# Tuning a minibinder against a gamma-soluble NSF attachment protein

The target, a Chloroflexota gamma-soluble NSF attachment protein or one domain of it: MDDWKKLHVEGIQHYRAKRYAVAVQSFEAACRAAEQAGERHHLAEVLNDLGVAWRELGEWDAAQRALEAAYTLFGELQDTRGQAQALGNLASVHEGRGDYAAAAEAYRESAQMFEALGESELAMYTRQALSRLHLEHKQWLTAIAAYEEGIEAMPDRSLKKKVLQQLMQLPGRWLLGGR

The starting binder, 71 residues long: SKLEESNRALKTAIIANAILNKILKKAFKALKSKSKKERKKAYKTIEKVIKTLKEIIKALKEQTRENLRYN

Modelled complex:
Amino acid sequence: MDDWKKLHVEGIQHYRAKRYAVAVQSFEAACRAAEQAGERHHLAEVLNDLGVAWRELGEWDAAQRALEAAYTLFGELQDTRGQAQALGNLASVHEGRGDYAAAAEAYRESAQMFEALGESELAMYTRQALSRLHLEHKQWLTAIAAYEEGIEAMPDRSLKKKVLQQLMQLPGRWLLGGR
Amino acid sequence: SKLEESNRALKTAIIANAILNKILKKAFKALKSKSKKERKKAYKTIEKVIKTLKEIIKALKEQTRENLRYN
């Protein structure tokens, strides 16, 4: 009886039920069991799912560590599809922590890998995520530029403050451009 | 299909965002109006547009995360 298979399936079930903290526990147990059994490819698959569960909890560092481990292990196993999958998930973690440059590069590279593999549907979903990331970033940049152009000479400082507070509601505000 | 739905949602969001950005730019210019009534109207427009822009991104993020889970 393969304990790591059962634990992995249980983690997926918890994840689909949006019980992310419990899913993490199952995935961590599955990782330990797969490692003990020498099942390196399954370990990589569980690490990817673990990282996705950490992402849903907003635990960006834990998510990044798990997905980087999955990416590395898939690479050692010469599983380029698994690498592309882990990289696309890592891009979403970079996005979640507001690192626009890292997210954009990771999405682009993942899409290129899926395209090279003939995984057309996965490549398209990945490029859609990149396009949305660009839209969100452009939305923020356009809005703040319009604010600066439109409000600079305005005498009512109370209204300026209220307008700025509204602009700070845009999610792209957290995306850090450049380096 | 999920791919066709996500493509349609993204295209709609891009178009809506372009329209809303034009409205937003006009509303920011209206804040320079000498009329307090017009400035209040412009602020209300800004508030509504920003709320809508936020919701567009939220919807696309949820759809993107679902599509990219890969499991």

The binder's two helices lay across a largely helical site. At one end were the target's Tyr125, Gln128 and Arg132, in the middle Leu135 and Gln139, and at the other a hydrophobic patch including Ala146, Leu159, Val163 and Leu167.

All structures and binding outcomes here were computed, and none was checked by experiment. Each candidate carried mutations in the binder and was compared with the working design, the best up to that point.

## 1. p.Lys2Trp and p.Leu31Trp

With p.Lys2Trp and p.Leu31Trp in place, predicted binding fell sharply. In the first helix, Lys2 had only grazed target Tyr125, while Leu31 had nestled against target Ile151, Met154, Leu159 and Val163. The candidate had no reliable placement. A bulky indole may have crowded that hydrophobic patch, but either mutation could have been responsible.

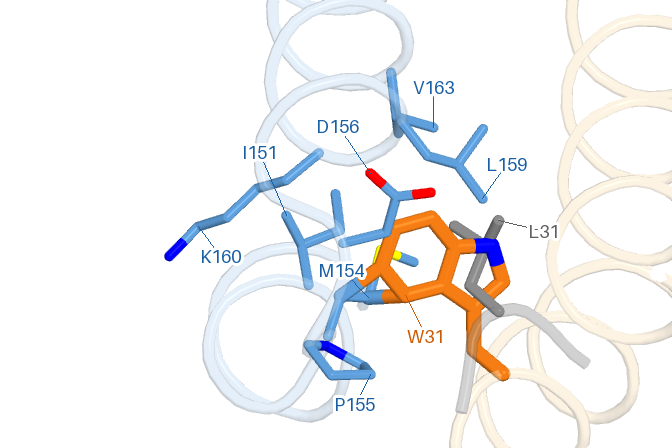
Binder p.Leu31Trp near target Ile151, Met154, Leu159 and Val163, with the old side chain gray, the new one orange and target residues blue. These views use one predicted model apiece and draw its polar contacts as dashes; a bond that most other predictions lack is treated as absent in the text.

## 2. p.Tyr43Arg and p.Arg65Glu

Consider p.Tyr43Arg with p.Arg65Glu, which greatly worsened predicted binding. On the second helix, Tyr43 had rested on target Leu159, Lys162, Val163 and Gln166, and Arg65 had formed a salt bridge with target Glu56, close to target Arg55. No convincing complex emerged. Each mutation plausibly introduced repulsion, from target Lys162 and Glu56 respectively, but their effects could not be separated.

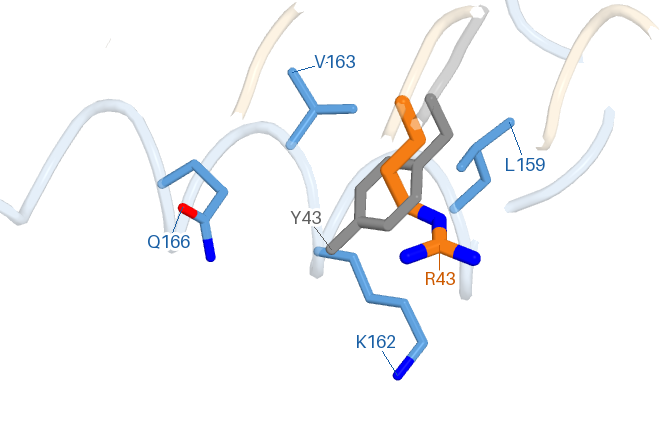
Binder p.Tyr43Arg beside target Leu159, Lys162, Val163 and Gln166.

## 3. p.Leu53Ala

When p.Leu53Ala was modeled, the complex was destabilized. Leu53, midway along the second helix, had packed against target Gln139 and Leu170, with a backbone hydrogen bond to the former. The candidate's position was uncertain, perhaps because a methyl group was too short to fill that space.

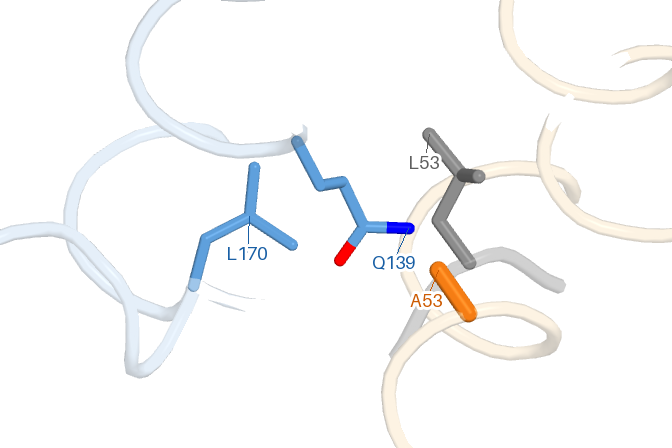
Binder p.Leu53Ala beside target Gln139 and Leu170.

## 4. p.Leu24Phe and p.Thr64Asn

With p.Leu24Phe and p.Thr64Asn in place, predicted binding rose. Leu24 had touched only target Ala143, whereas the larger phenyl ring also reached target Ala146 and Leu167. Asn64 kept threonine's contact with target Ala129 and added a hydrogen bond to target Arg132, although binder Arg69 left target Val52. Either gain could have mattered, and both mutations entered the working design.

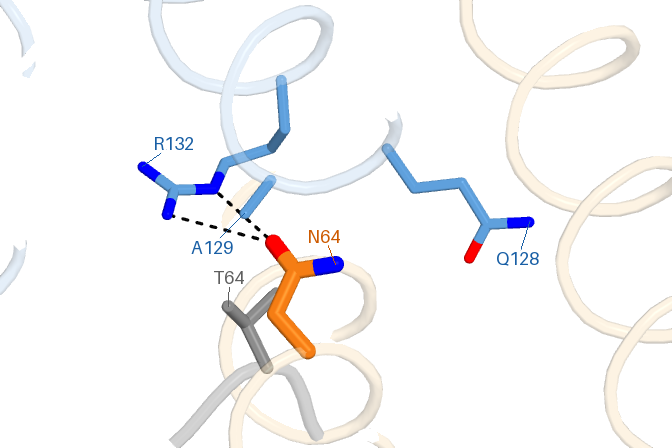
Binder p.Thr64Asn beside target Gln128, Ala129 and Arg132.

## 5. p.Ile57Ala

Consider p.Ile57Ala, which worsened predicted binding. Ile57, on the second helix, had contacted target Leu135, Glu136, Gln139 and Pro171; alanine reached only the proline. Binder Lys61 also lost its salt bridge to target Glu136. New contacts from binder Leu31 and Lys32 apparently could not replace this central packing.

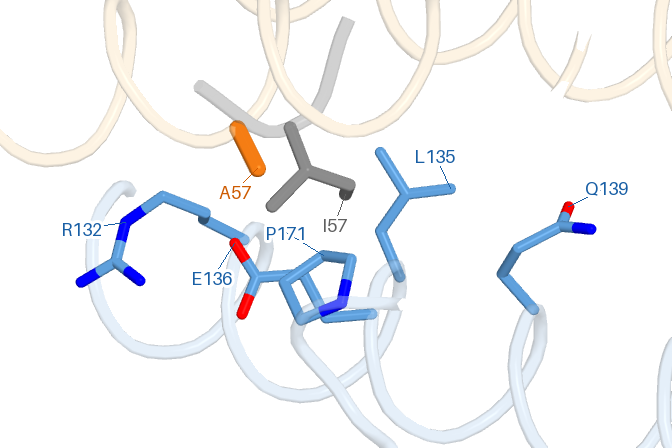
Binder p.Ile57Ala among target Leu135, Glu136, Gln139 and Pro171.

## 6. p.Arg39Lys

When p.Arg39Lys was modeled, the complex became less stable. Arg39, early in the second helix, had leaned on target Leu159, but lysine made no lasting contact. Since the charge was unchanged, arginine's reach and flat guanidinium group were probably what counted.

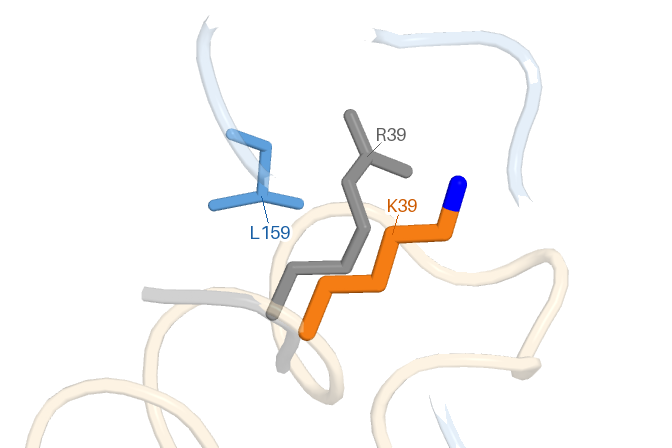
Binder p.Arg39Lys beside target Leu159.

## 7. p.Ser6Leu

With p.Ser6Leu in place, predicted binding dropped steeply. Ser6 had hydrogen-bonded to target Gln128. Leucine, lacking a hydroxyl, packed against target Tyr125 instead, and the backbone hydrogen bond between binder Leu3 and that tyrosine disappeared. Despite distant gains at binder Lys32 and Tyr43, this spot seemed to need a small polar residue.

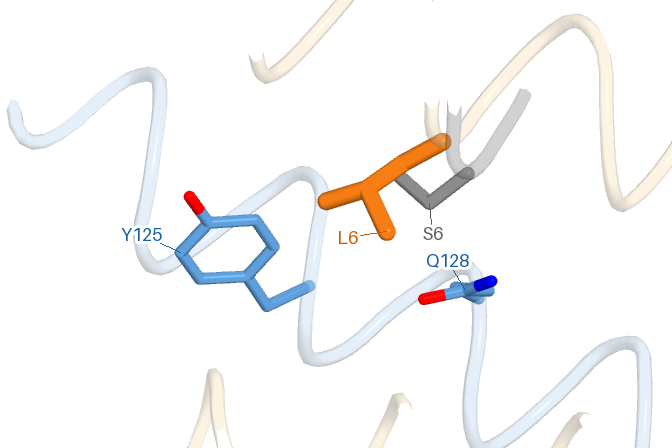
Binder p.Ser6Leu beside target Tyr125 and Gln128.

## 8. p.Ala13Leu

Consider p.Ala13Leu, which made predicted binding much worse. Ala13, on the first helix, had just brushed target Leu135, and the candidate found no dependable binding position. A light contact need not mean spare room: leucine may have been too large to fit.

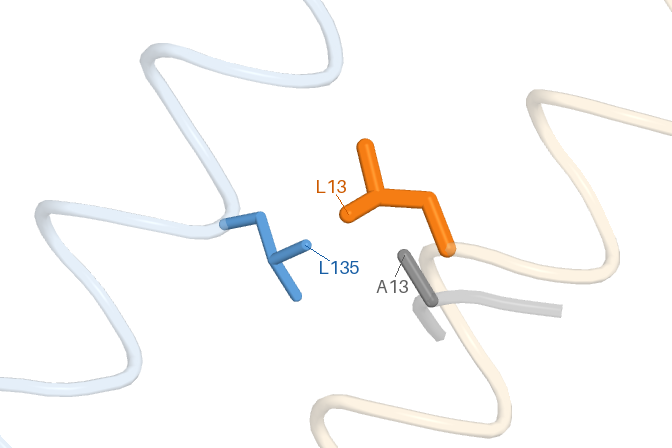
Binder p.Ala13Leu beside target Leu135.

## 9. p.Leu68Ala

When p.Leu68Ala was modeled, the complex was strongly destabilized. Leu68 had packed against target Tyr125 and Thr126, while alanine held no consistent contact. Far away, binder Phe24 lost touch with target Ala143. Leucine's hydrophobic bulk likely anchored the end of the second helix.

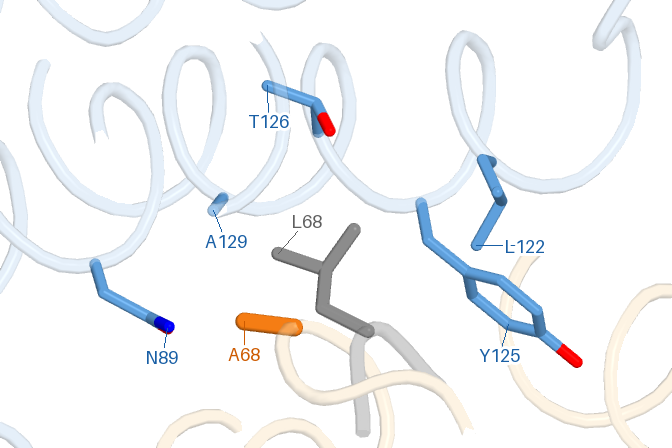
Binder p.Leu68Ala near target Leu122, Tyr125 and Thr126.

## 10. p.Ala13Lys and p.Arg65His

With p.Ala13Lys and p.Arg65His in place, predicted binding declined severely. The candidate could not be positioned with confidence. Lysine brought length and charge next to target Leu135, and the shorter, mostly neutral histidine was a poor substitute for arginine opposite target Glu56. Crowding at position 13 would fit the leucine result, though neither mutation was isolated.

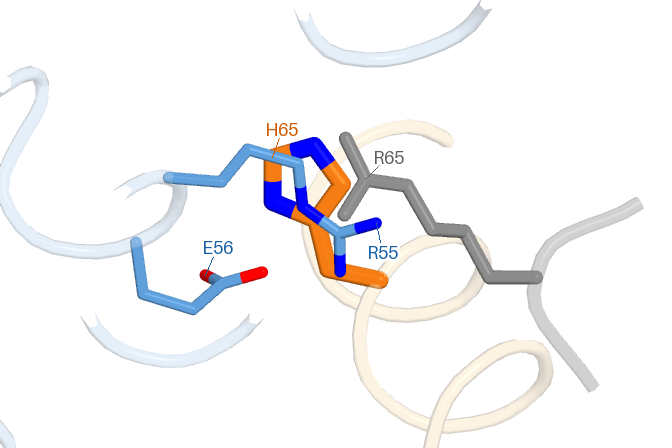
Binder p.Arg65His beside target Arg55 and Glu56, with the variant laid onto the earlier design's pose.

## 11. p.Phe28Gly and p.Arg65Gln

Consider p.Phe28Gly with p.Arg65Gln, which greatly weakened predicted binding. Phe28 had covered target Ala146, Tyr147, Val163 and Leu167. Glycine removed that ring and tends to loosen helices, while glutamine removed the charge facing target Glu56. No trustworthy arrangement emerged, and the blame could not be divided.

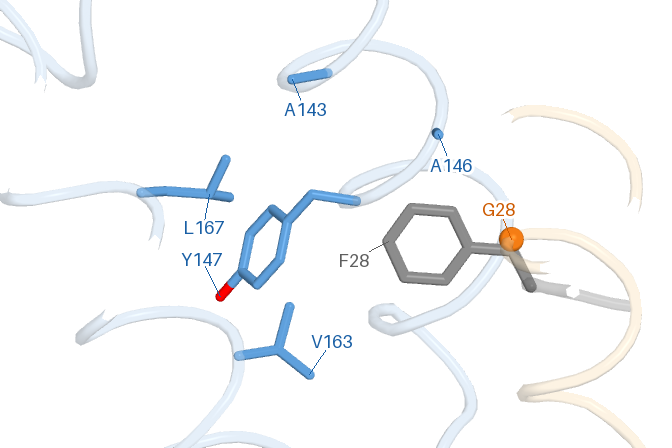
Binder p.Phe28Gly among target Ala146, Tyr147, Val163 and Leu167.

## 12. p.Tyr70Phe

When p.Tyr70Phe was modeled, the stability of the complex was essentially unaffected. In the binder's terminal loop, Tyr70 had touched target Gly88 and Asn89; phenylalanine moved to target Tyr15 and Asp49. Binder Lys32 also met target Gly150. The tail appeared able to swap one resting place for another, and the working design kept tyrosine.

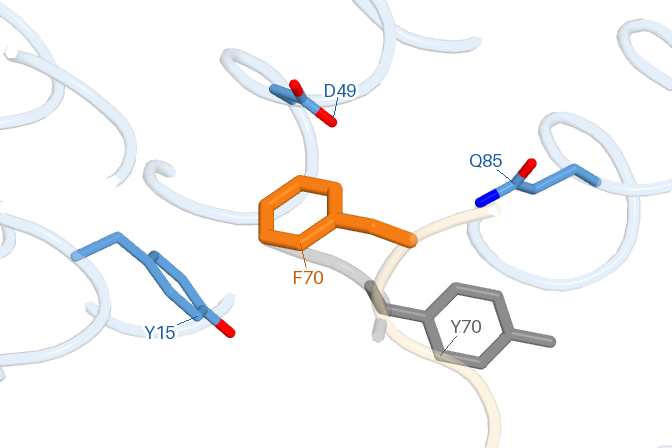
Binder p.Tyr70Phe near target Tyr15, Asp49 and Gln85, with the old binder laid onto the new pose.

## 13. p.Asn17Ser

With p.Asn17Ser in place, predicted binding improved. Like asparagine, serine touched target Leu135 and hydrogen-bonded to target Gln139. Elsewhere, binder Leu31 met target Ile151, binder Lys32 met target Gly150, and binder Tyr43 hydrogen-bonded to target Gln166. The smaller residue may have let the helix settle, but those gains had also appeared in weaker candidates and did not fully explain the result. Ser17 joined the working design.

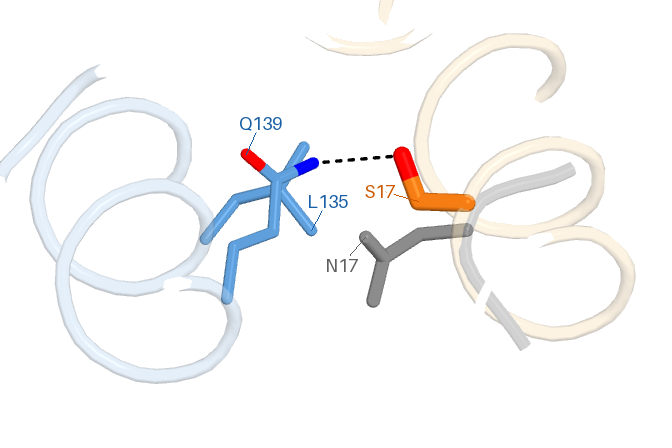
Binder p.Asn17Ser beside target Leu135 and Gln139.

## 14. p.Leu53Gln

Consider p.Leu53Gln, which left predicted binding about level. Glutamine preserved leucine's packing against target Gln139 and Leu170. Taken with the alanine result, this suggested that length mattered more here than hydrophobicity. Binder Arg65 lost both its salt bridge to target Glu56 and its unfavorable proximity to target Arg55. Leu53 was retained.

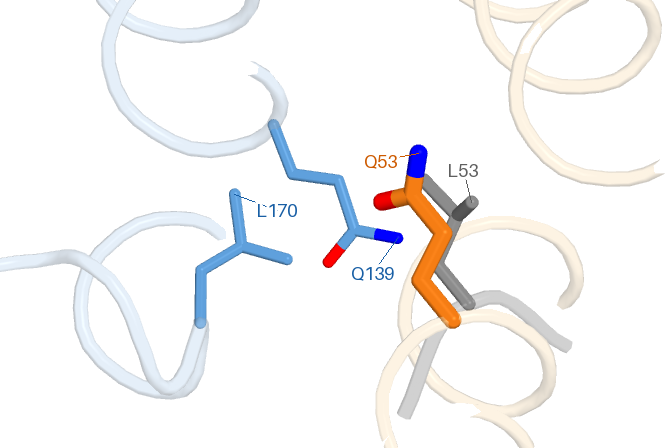
Binder p.Leu53Gln beside target Gln139 and Leu170.

## 15. p.Ser6Tyr and p.Phe24Tyr

When p.Ser6Tyr and p.Phe24Tyr were modeled, the complex was heavily destabilized. Tyr6 touched target Gln128 without serine's hydrogen bond. Tyr24 kept target Ala143 but lost Ala146 and Leu167, perhaps because its hydroxyl suited that nonpolar surface poorly. Binder Leu3 again lost its backbone hydrogen bond, and binder Leu10 left target Gln128 and Ser131. Gains elsewhere, including a salt bridge from binder Lys61 to target Glu95, did not compensate. Either mutation could have caused the decline.

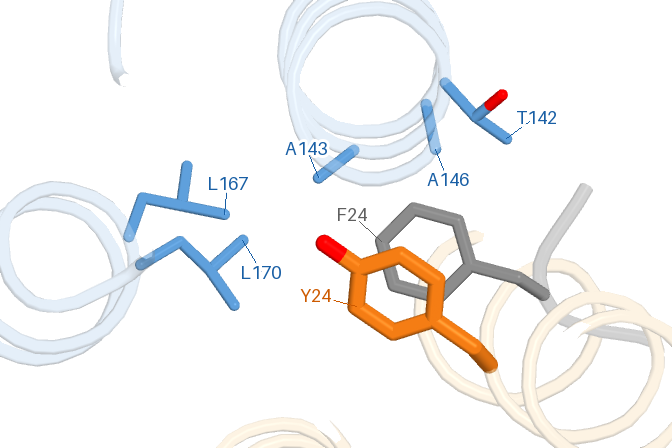
Binder p.Phe24Tyr near target Ala143, Ala146 and Leu167.

## 16. p.Asn7Gln

With p.Asn7Gln in place, predicted binding rose. Asn7, early in the first helix, had hydrogen-bonded to target Gln128. Glutamine kept that bond and also packed against the same residue, probably thanks to its extra methylene. The mutation was carried forward.

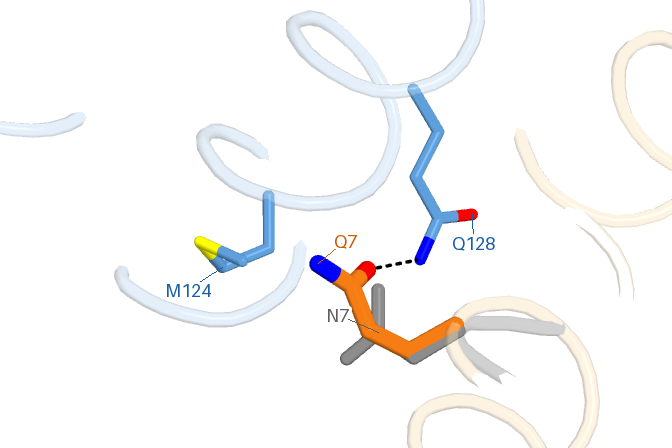
Binder p.Asn7Gln beside target Met124 and Gln128.

## What the predictions favor

The best design combined p.Asn7Gln, p.Asn17Ser, p.Leu24Phe and p.Thr64Asn. Its interface was modeled with confidence, and its predicted binding was far better than that of the starting binder.

Its sequence: SKLEESQRALKTAIIASAILNKIFKKAFKALKSKSKKERKKAYKTIEKVIKTLKEIIKALKEQNRENLRYN

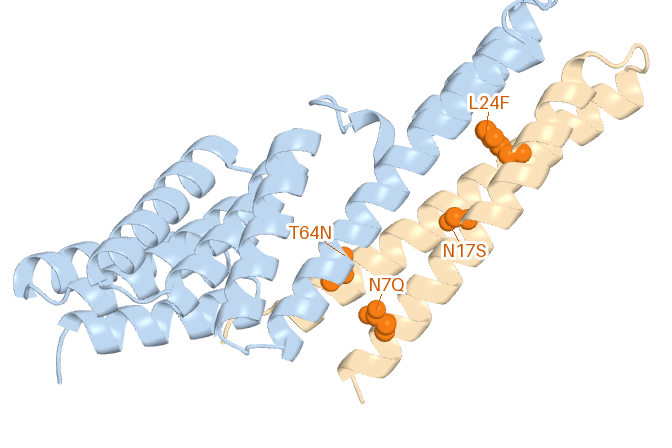
The final complex, with the target pale blue, the binder pale orange and side chains that differ from the start as orange spheres.

The predictions favored covering the target's hydrophobic patch with binder Phe24, Phe28, Leu31 and Tyr43, although none of these was varied alone. Single mutations gave firmer support for substantial side chains at binder Ile57 and Leu68, for arginine over lysine at position 39, and for leucine or glutamine at 53.

Polar target residues were best met by partners of the appropriate length: binder Ser6 and Gln7 for target Gln128, binder Ser17 for target Gln139 and, less certainly, binder Asn64 for target Arg132. Binder position 70 accepted either tyrosine or phenylalanine, while the value of Arg65 remained unresolved.

The models argued against bulk at binder positions 6 and 13, and against trimming positions 53, 57 or 68 to alanine. Overall, they favored modest changes that preserved existing hydrogen bonds and extended the packing around them.